The target is the endoribonuclease YbeY from an Acidobacteriota bacterium.

Target sequence: MRPTAVRRRSAPLEVVLLNQQRRRRIPAGRLRRVIQDAARALRVSGEVALVLTSDAPVRRLNARYRHQDKATDVLSFPGPHGGRFAPGVKKRRSRIHSGDSESREVGLGDIVISLDRAARNAPRFGRTLSQELEILTLHGFLHILGYDHETDDGTMDRLESRLRKRLIGTGARSARERPS

Starting minibinder: DEEEEFEELLERNSNDPRFQKLAIIRDVEGITSYEEVEELFKSMTYRERALVIARAMGLDASEDDFVDVQQ

Every structure and every effect on binding here comes from a model's predictions, not from measurement.

Does the binder swap I24M favour binding or disfavour it? It is predicted to favour it. On the binder's second helix, isoleucine rests against the target's Y65 and F77. Methionine keeps both and also reaches L61, so its longer, flexible chain probably fills this hydrophobic patch better. I24M is carried forward.

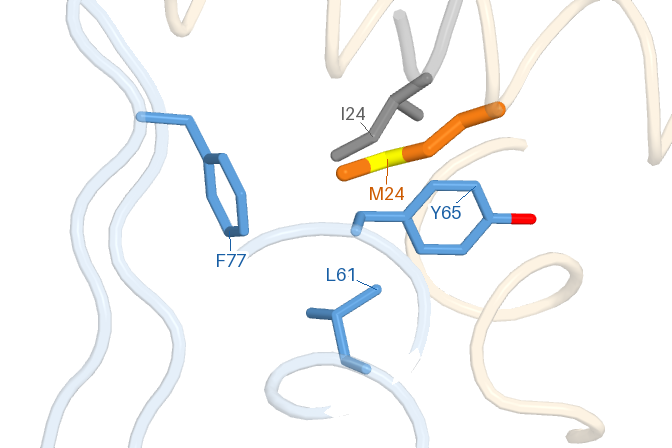
I24M beside target L61, Y65 and F77, with the old side chain gray, the new one orange and target residues blue. Only one of the repeated predictions is pictured each time, with dashes for its possible hydrogen bonds; the description keeps to bonds found in a majority of the models.

Would the F66N variant lose grip on the target? Yes, its predicted grip loosens greatly. In the binder's tail, phenylalanine covers V16 and L18 on a target strand. Small, polar asparagine finds no lasting contact, and neighbouring binder D65 loses its backbone hydrogen bond to target N19. The swap is dropped.

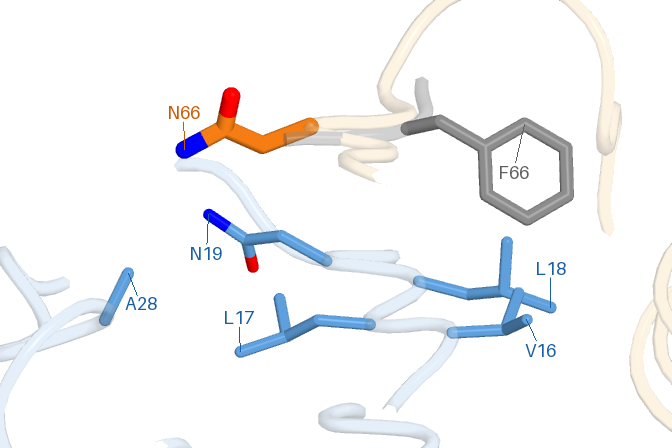
F66N with target V16, L17, L18, N19 and A28.

Is A56Y likely to gain or lose affinity? It is likely to lose a great deal. Alanine, on the binder's fourth helix, sits against target Y65. Tyrosine gives up that contact and only grazes L61, suggesting a poor fit for the ring. Alanine stays.

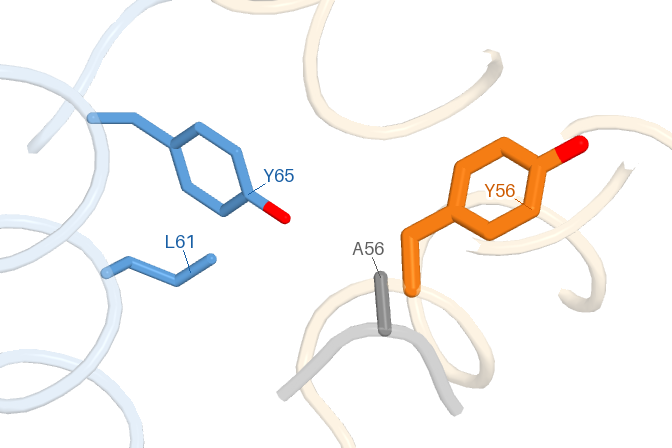
A56Y with target L61 and Y65.

Does A56R help binding or hinder it? The prediction is that it hinders it badly. Alanine's contact with target Y65 gives way to a complex the model cannot place reliably. A long, charged chain may be hard to accommodate here, and we discard it.

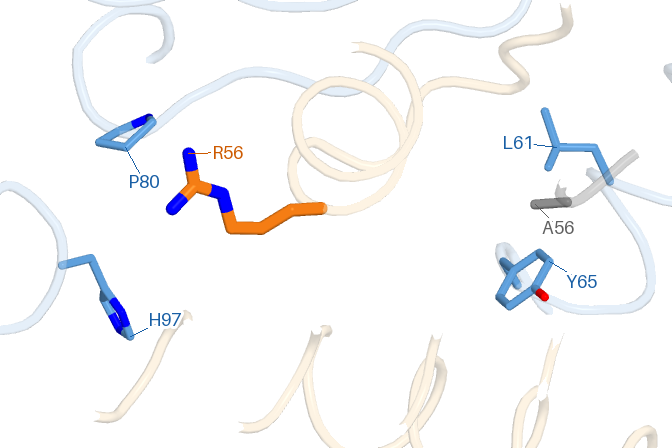
A56R laid onto the earlier design's pose, with target L61, Y65, P80 and H97.

Would A50S weaken the binder's hold? Yes, the modelled hold weakens. This fourth-helix alanine lightly brushes target V16, L18, A49 and V51, and serine brushes all but V51. A hydroxyl may be unwelcome among these nonpolar groups, so alanine remains.

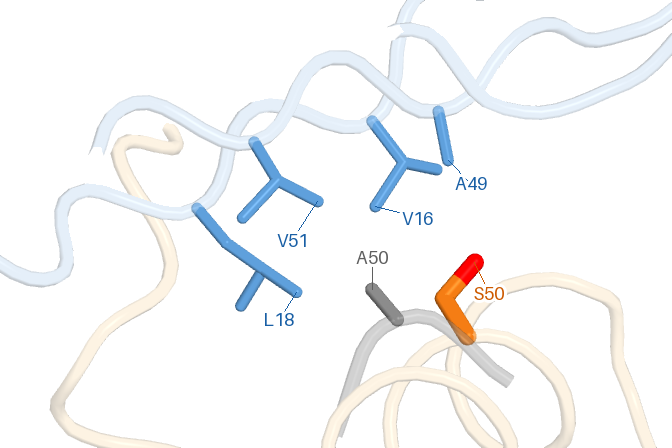
A50S with target V16, L18, A49 and V51.

Should we expect V67I to gain or lose affinity? We should expect a gain. The tail valine touches target L17 and forms a backbone hydrogen bond with it. Isoleucine preserves both and extends to N19, I26 and A28, apparently adding packing without disturbing the backbone pairing. V67I joins I24M in the best design so far.

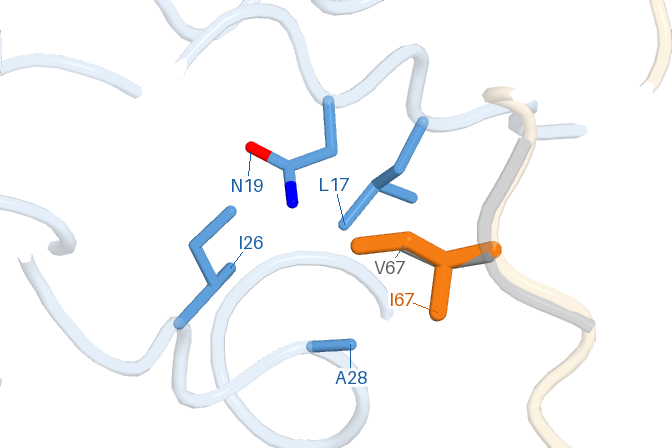
V67I with target L17, N19, I26 and A28.

Does A56G favour binding or disfavour it? It strongly disfavours predicted binding. Without alanine's methyl group, the binder only skims target R64 and Y65 here. Glycine also tends to destabilise helices, which may add to the cost. It is not kept.

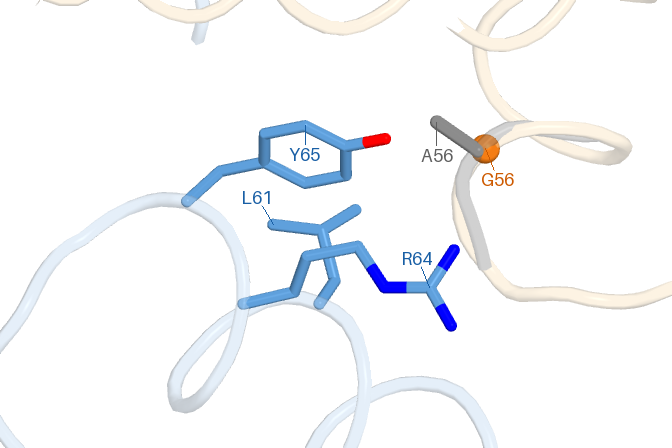
A56G with target L61, R64 and Y65.

If D27N and A50S were made together, would the grip loosen? Yes, in the model it does. The second-helix aspartate hydrogen-bonds to target Y65 and lies against it, whereas asparagine hardly reaches Y65 or R64. Serine makes only faint contacts, and the binder shifts position. A50S was already unfavourable alone, so we cannot tell what D27N contributes. Both are dropped.

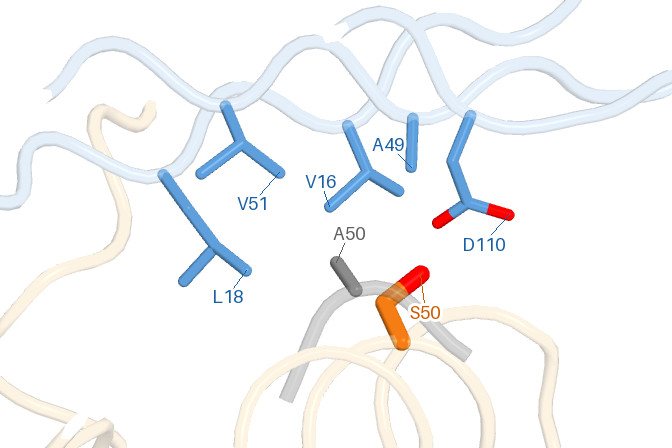
A50S with target V16, L18, A49, V51 and D110.

Is D27L likely to raise or lower affinity? It is likely to lower it sharply. Leucine cannot make aspartate's hydrogen bond to target Y65, and the model finds no dependable binding arrangement. That suggests a need for a polar partner here, so aspartate stays.

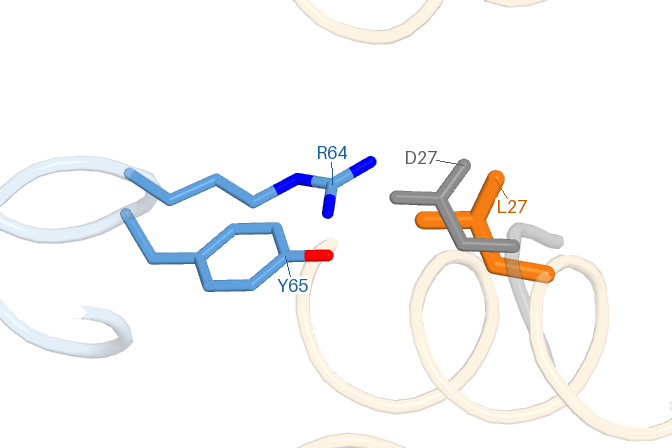
D27L with target R64 and Y65.

Does Y46R work for binding or against it? Neither, the prediction suggests. At the start of the binder's fourth helix, tyrosine lies against target E14, V16 and E47. Arginine keeps these contacts and forms salt bridges with both glutamates, perhaps gaining little because water competes for the charges. The best design so far is unchanged.

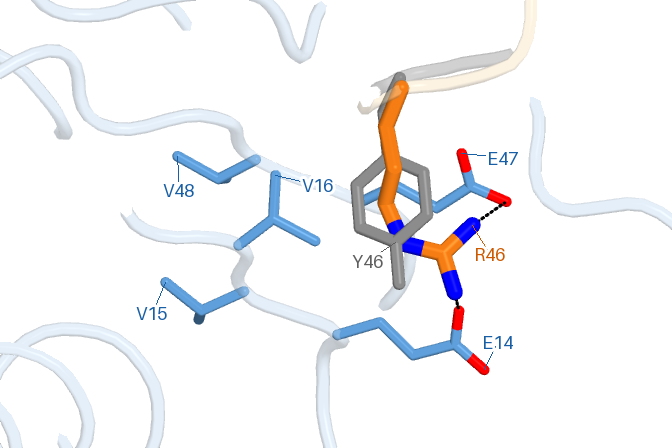
Y46R with target E14, V15, V16, E47 and V48.

Would D65E cost the binder its grip? No, the computed grip stays about the same. The longer acid in the tail keeps aspartate's hydrogen bond to target Q20 but loses the backbone bond to N19. A new one between binder V69 and target R32 may compensate. The swap is not adopted.

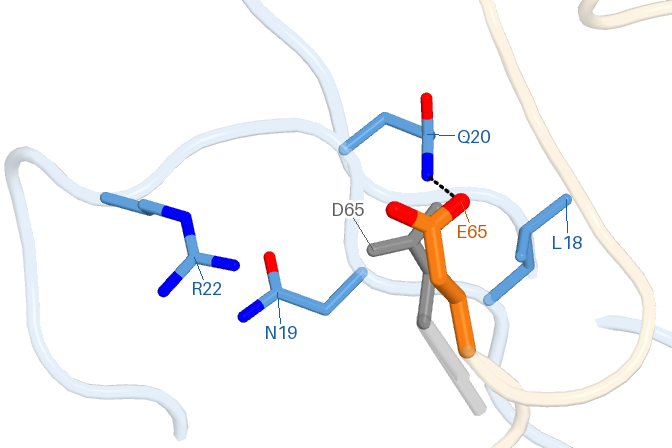
D65E with target L18, N19, Q20 and R22.

Are A50V and D65K together likely to gain or lose affinity? They are likely to lose heavily. Valine presses on target A49, which alanine only brushed. Lysine keeps the backbone bond to N19 and touches L18, but loses the bond to Q20 and brings positive charge near the target's R22. The binder also shifts. Crowding, repulsion or both could be responsible, and neither swap is kept.

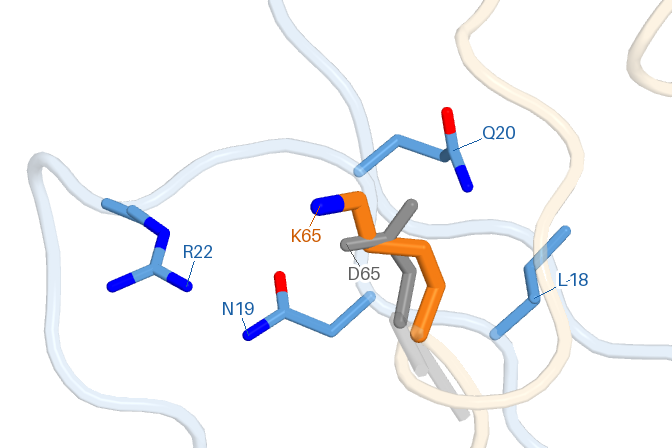
D65K with target L18, N19, Q20 and R22.

Does A23M favour binding or disfavour it? The model says it disfavours it. On the second helix, methionine touches target Y65 just as alanine does, while distant contacts with G79, E14 and R32 disappear. The added bulk may nudge the binder without finding a new partner. Alanine is retained.

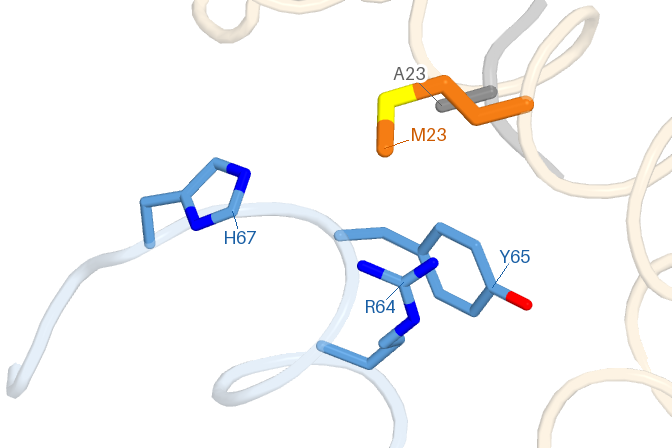
A23M with target R64, Y65 and H67.

Would a variant with I31V and Y46S lose grip? No, its grip is predicted to tighten. Binder position 31, in a loop, has no persistent target contact before or after. Serine at 46 gives up tyrosine's contact with target E14, still touches V16 and E47, and hydrogen-bonds to E47. That bond might help, but neither swap is tested alone. Both enter the best design so far.

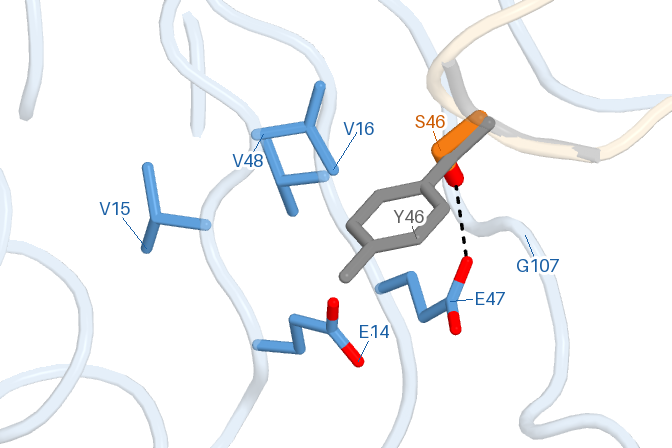
Y46S with target E14, V15, V16, E47, V48 and G107.

Should K21L with D27P raise or lower affinity? The expected result is a steep fall. Leucine trades lysine's salt bridge to target D110 for contact with F77. Proline loses aspartate's bond and packing with target Y65, and may distort the second helix, which carries both swaps. Their effects cannot be separated, and both are discarded.

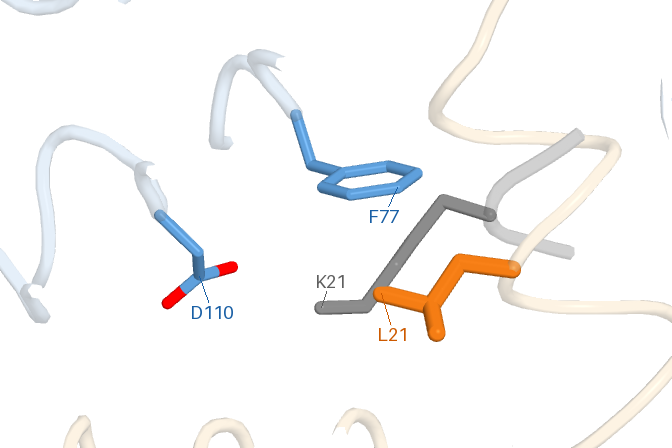
K21L with target F77 and D110.

Does A56F help binding or hinder it? It hinders predicted binding. Phenylalanine reaches target L61 and R64 as well as Y65, but binder D27 loses its hold on Y65. The ring seems to win its contacts at another residue's expense. Alanine, which outperforms both glycine and the larger replacements, stays.

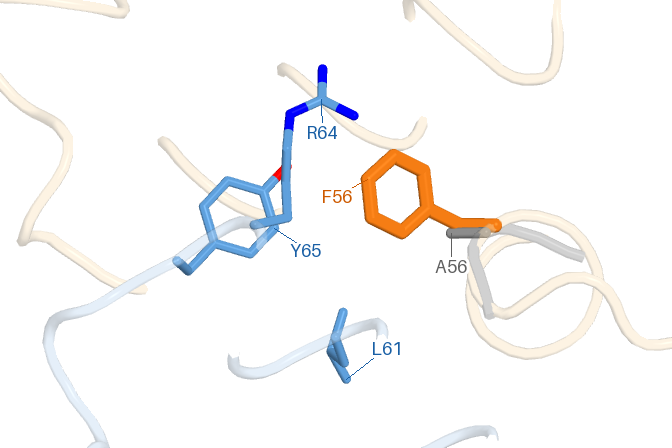
A56F with target L61, R64 and Y65.

Would S14A loosen the grip? No, the modelled grip holds about level. This binder loop serine skims target Y65, R66 and H67, while alanine settles against H67. The position seems peripheral, and the swap is not taken up.

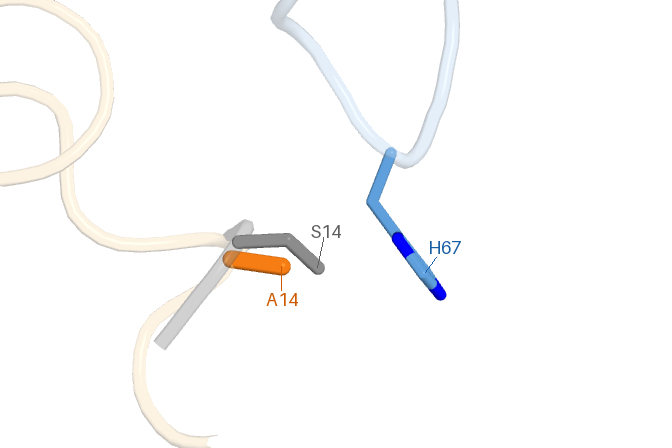
S14A with target H67.

Is K21M likely to gain or lose affinity? Probably neither, as predicted affinity holds. Methionine loses lysine's salt bridge and scarcely meets target D110, so that bridge appears dispensable. With no clear gain, lysine remains.

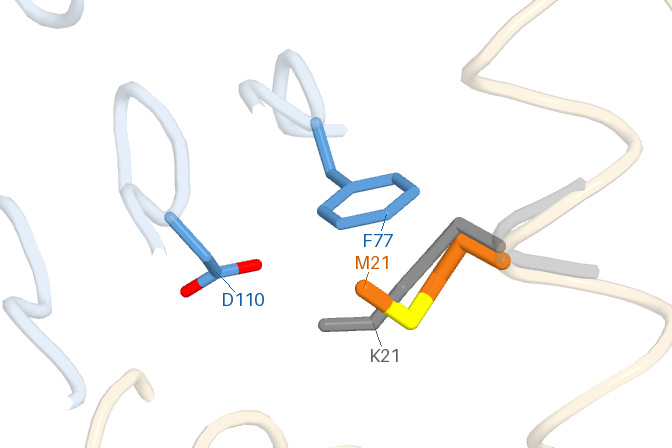
K21M with target F77 and D110.

The best design overall carries I24M, I31V, Y46S and V67I. It is predicted to bind far better than the starting design, and the model is confident in its interface.

Final minibinder: DEEEEFEELLERNSNDPRFQKLAMIRDVEGVTSYEEVEELFKSMTSRERALVIARAMGLDASEDDFIDVQQ

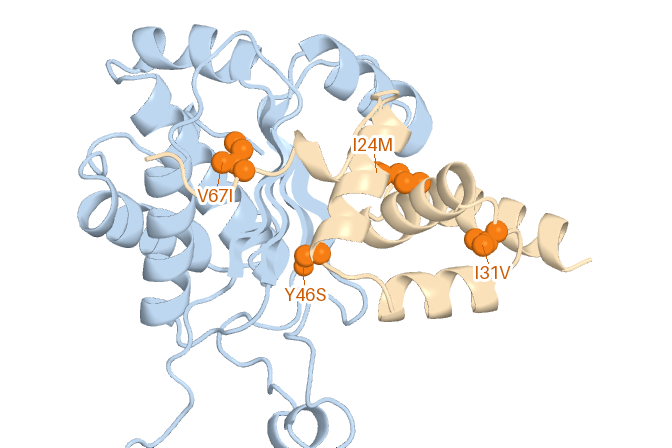
The whole final complex, with the target pale blue, the binder pale orange and side chains that differ from the start as orange spheres.

What, then, does this target want? The predictions favour hydrophobic packing in two regions. Around target L61, Y65 and F77, they favour methionine at binder 24, alanine at 23 and 56, and an aspartate at 27 that hydrogen-bonds to Y65. Binder M57 also packs nearby, though it is never varied. Along the target strand from V16 to N19, they favour phenylalanine at binder 66, isoleucine at 67 with its backbone paired to L17, and alanine at 50. Either acid serves at binder 65, bonding to target Q20, and serine at 46 does well in company with valine at 31.

The predictions argue against enlarging binder 23 or 56, putting glycine at 56, placing the polar residues tried at 50 and 66, or making 27 hydrophobic. Lysine at 65 and proline at 27 are suspect, though each is seen only in a pair. Salt bridges from binder 21 and 46 make little predicted difference, so a close fit seems to matter more than extra charge pairs.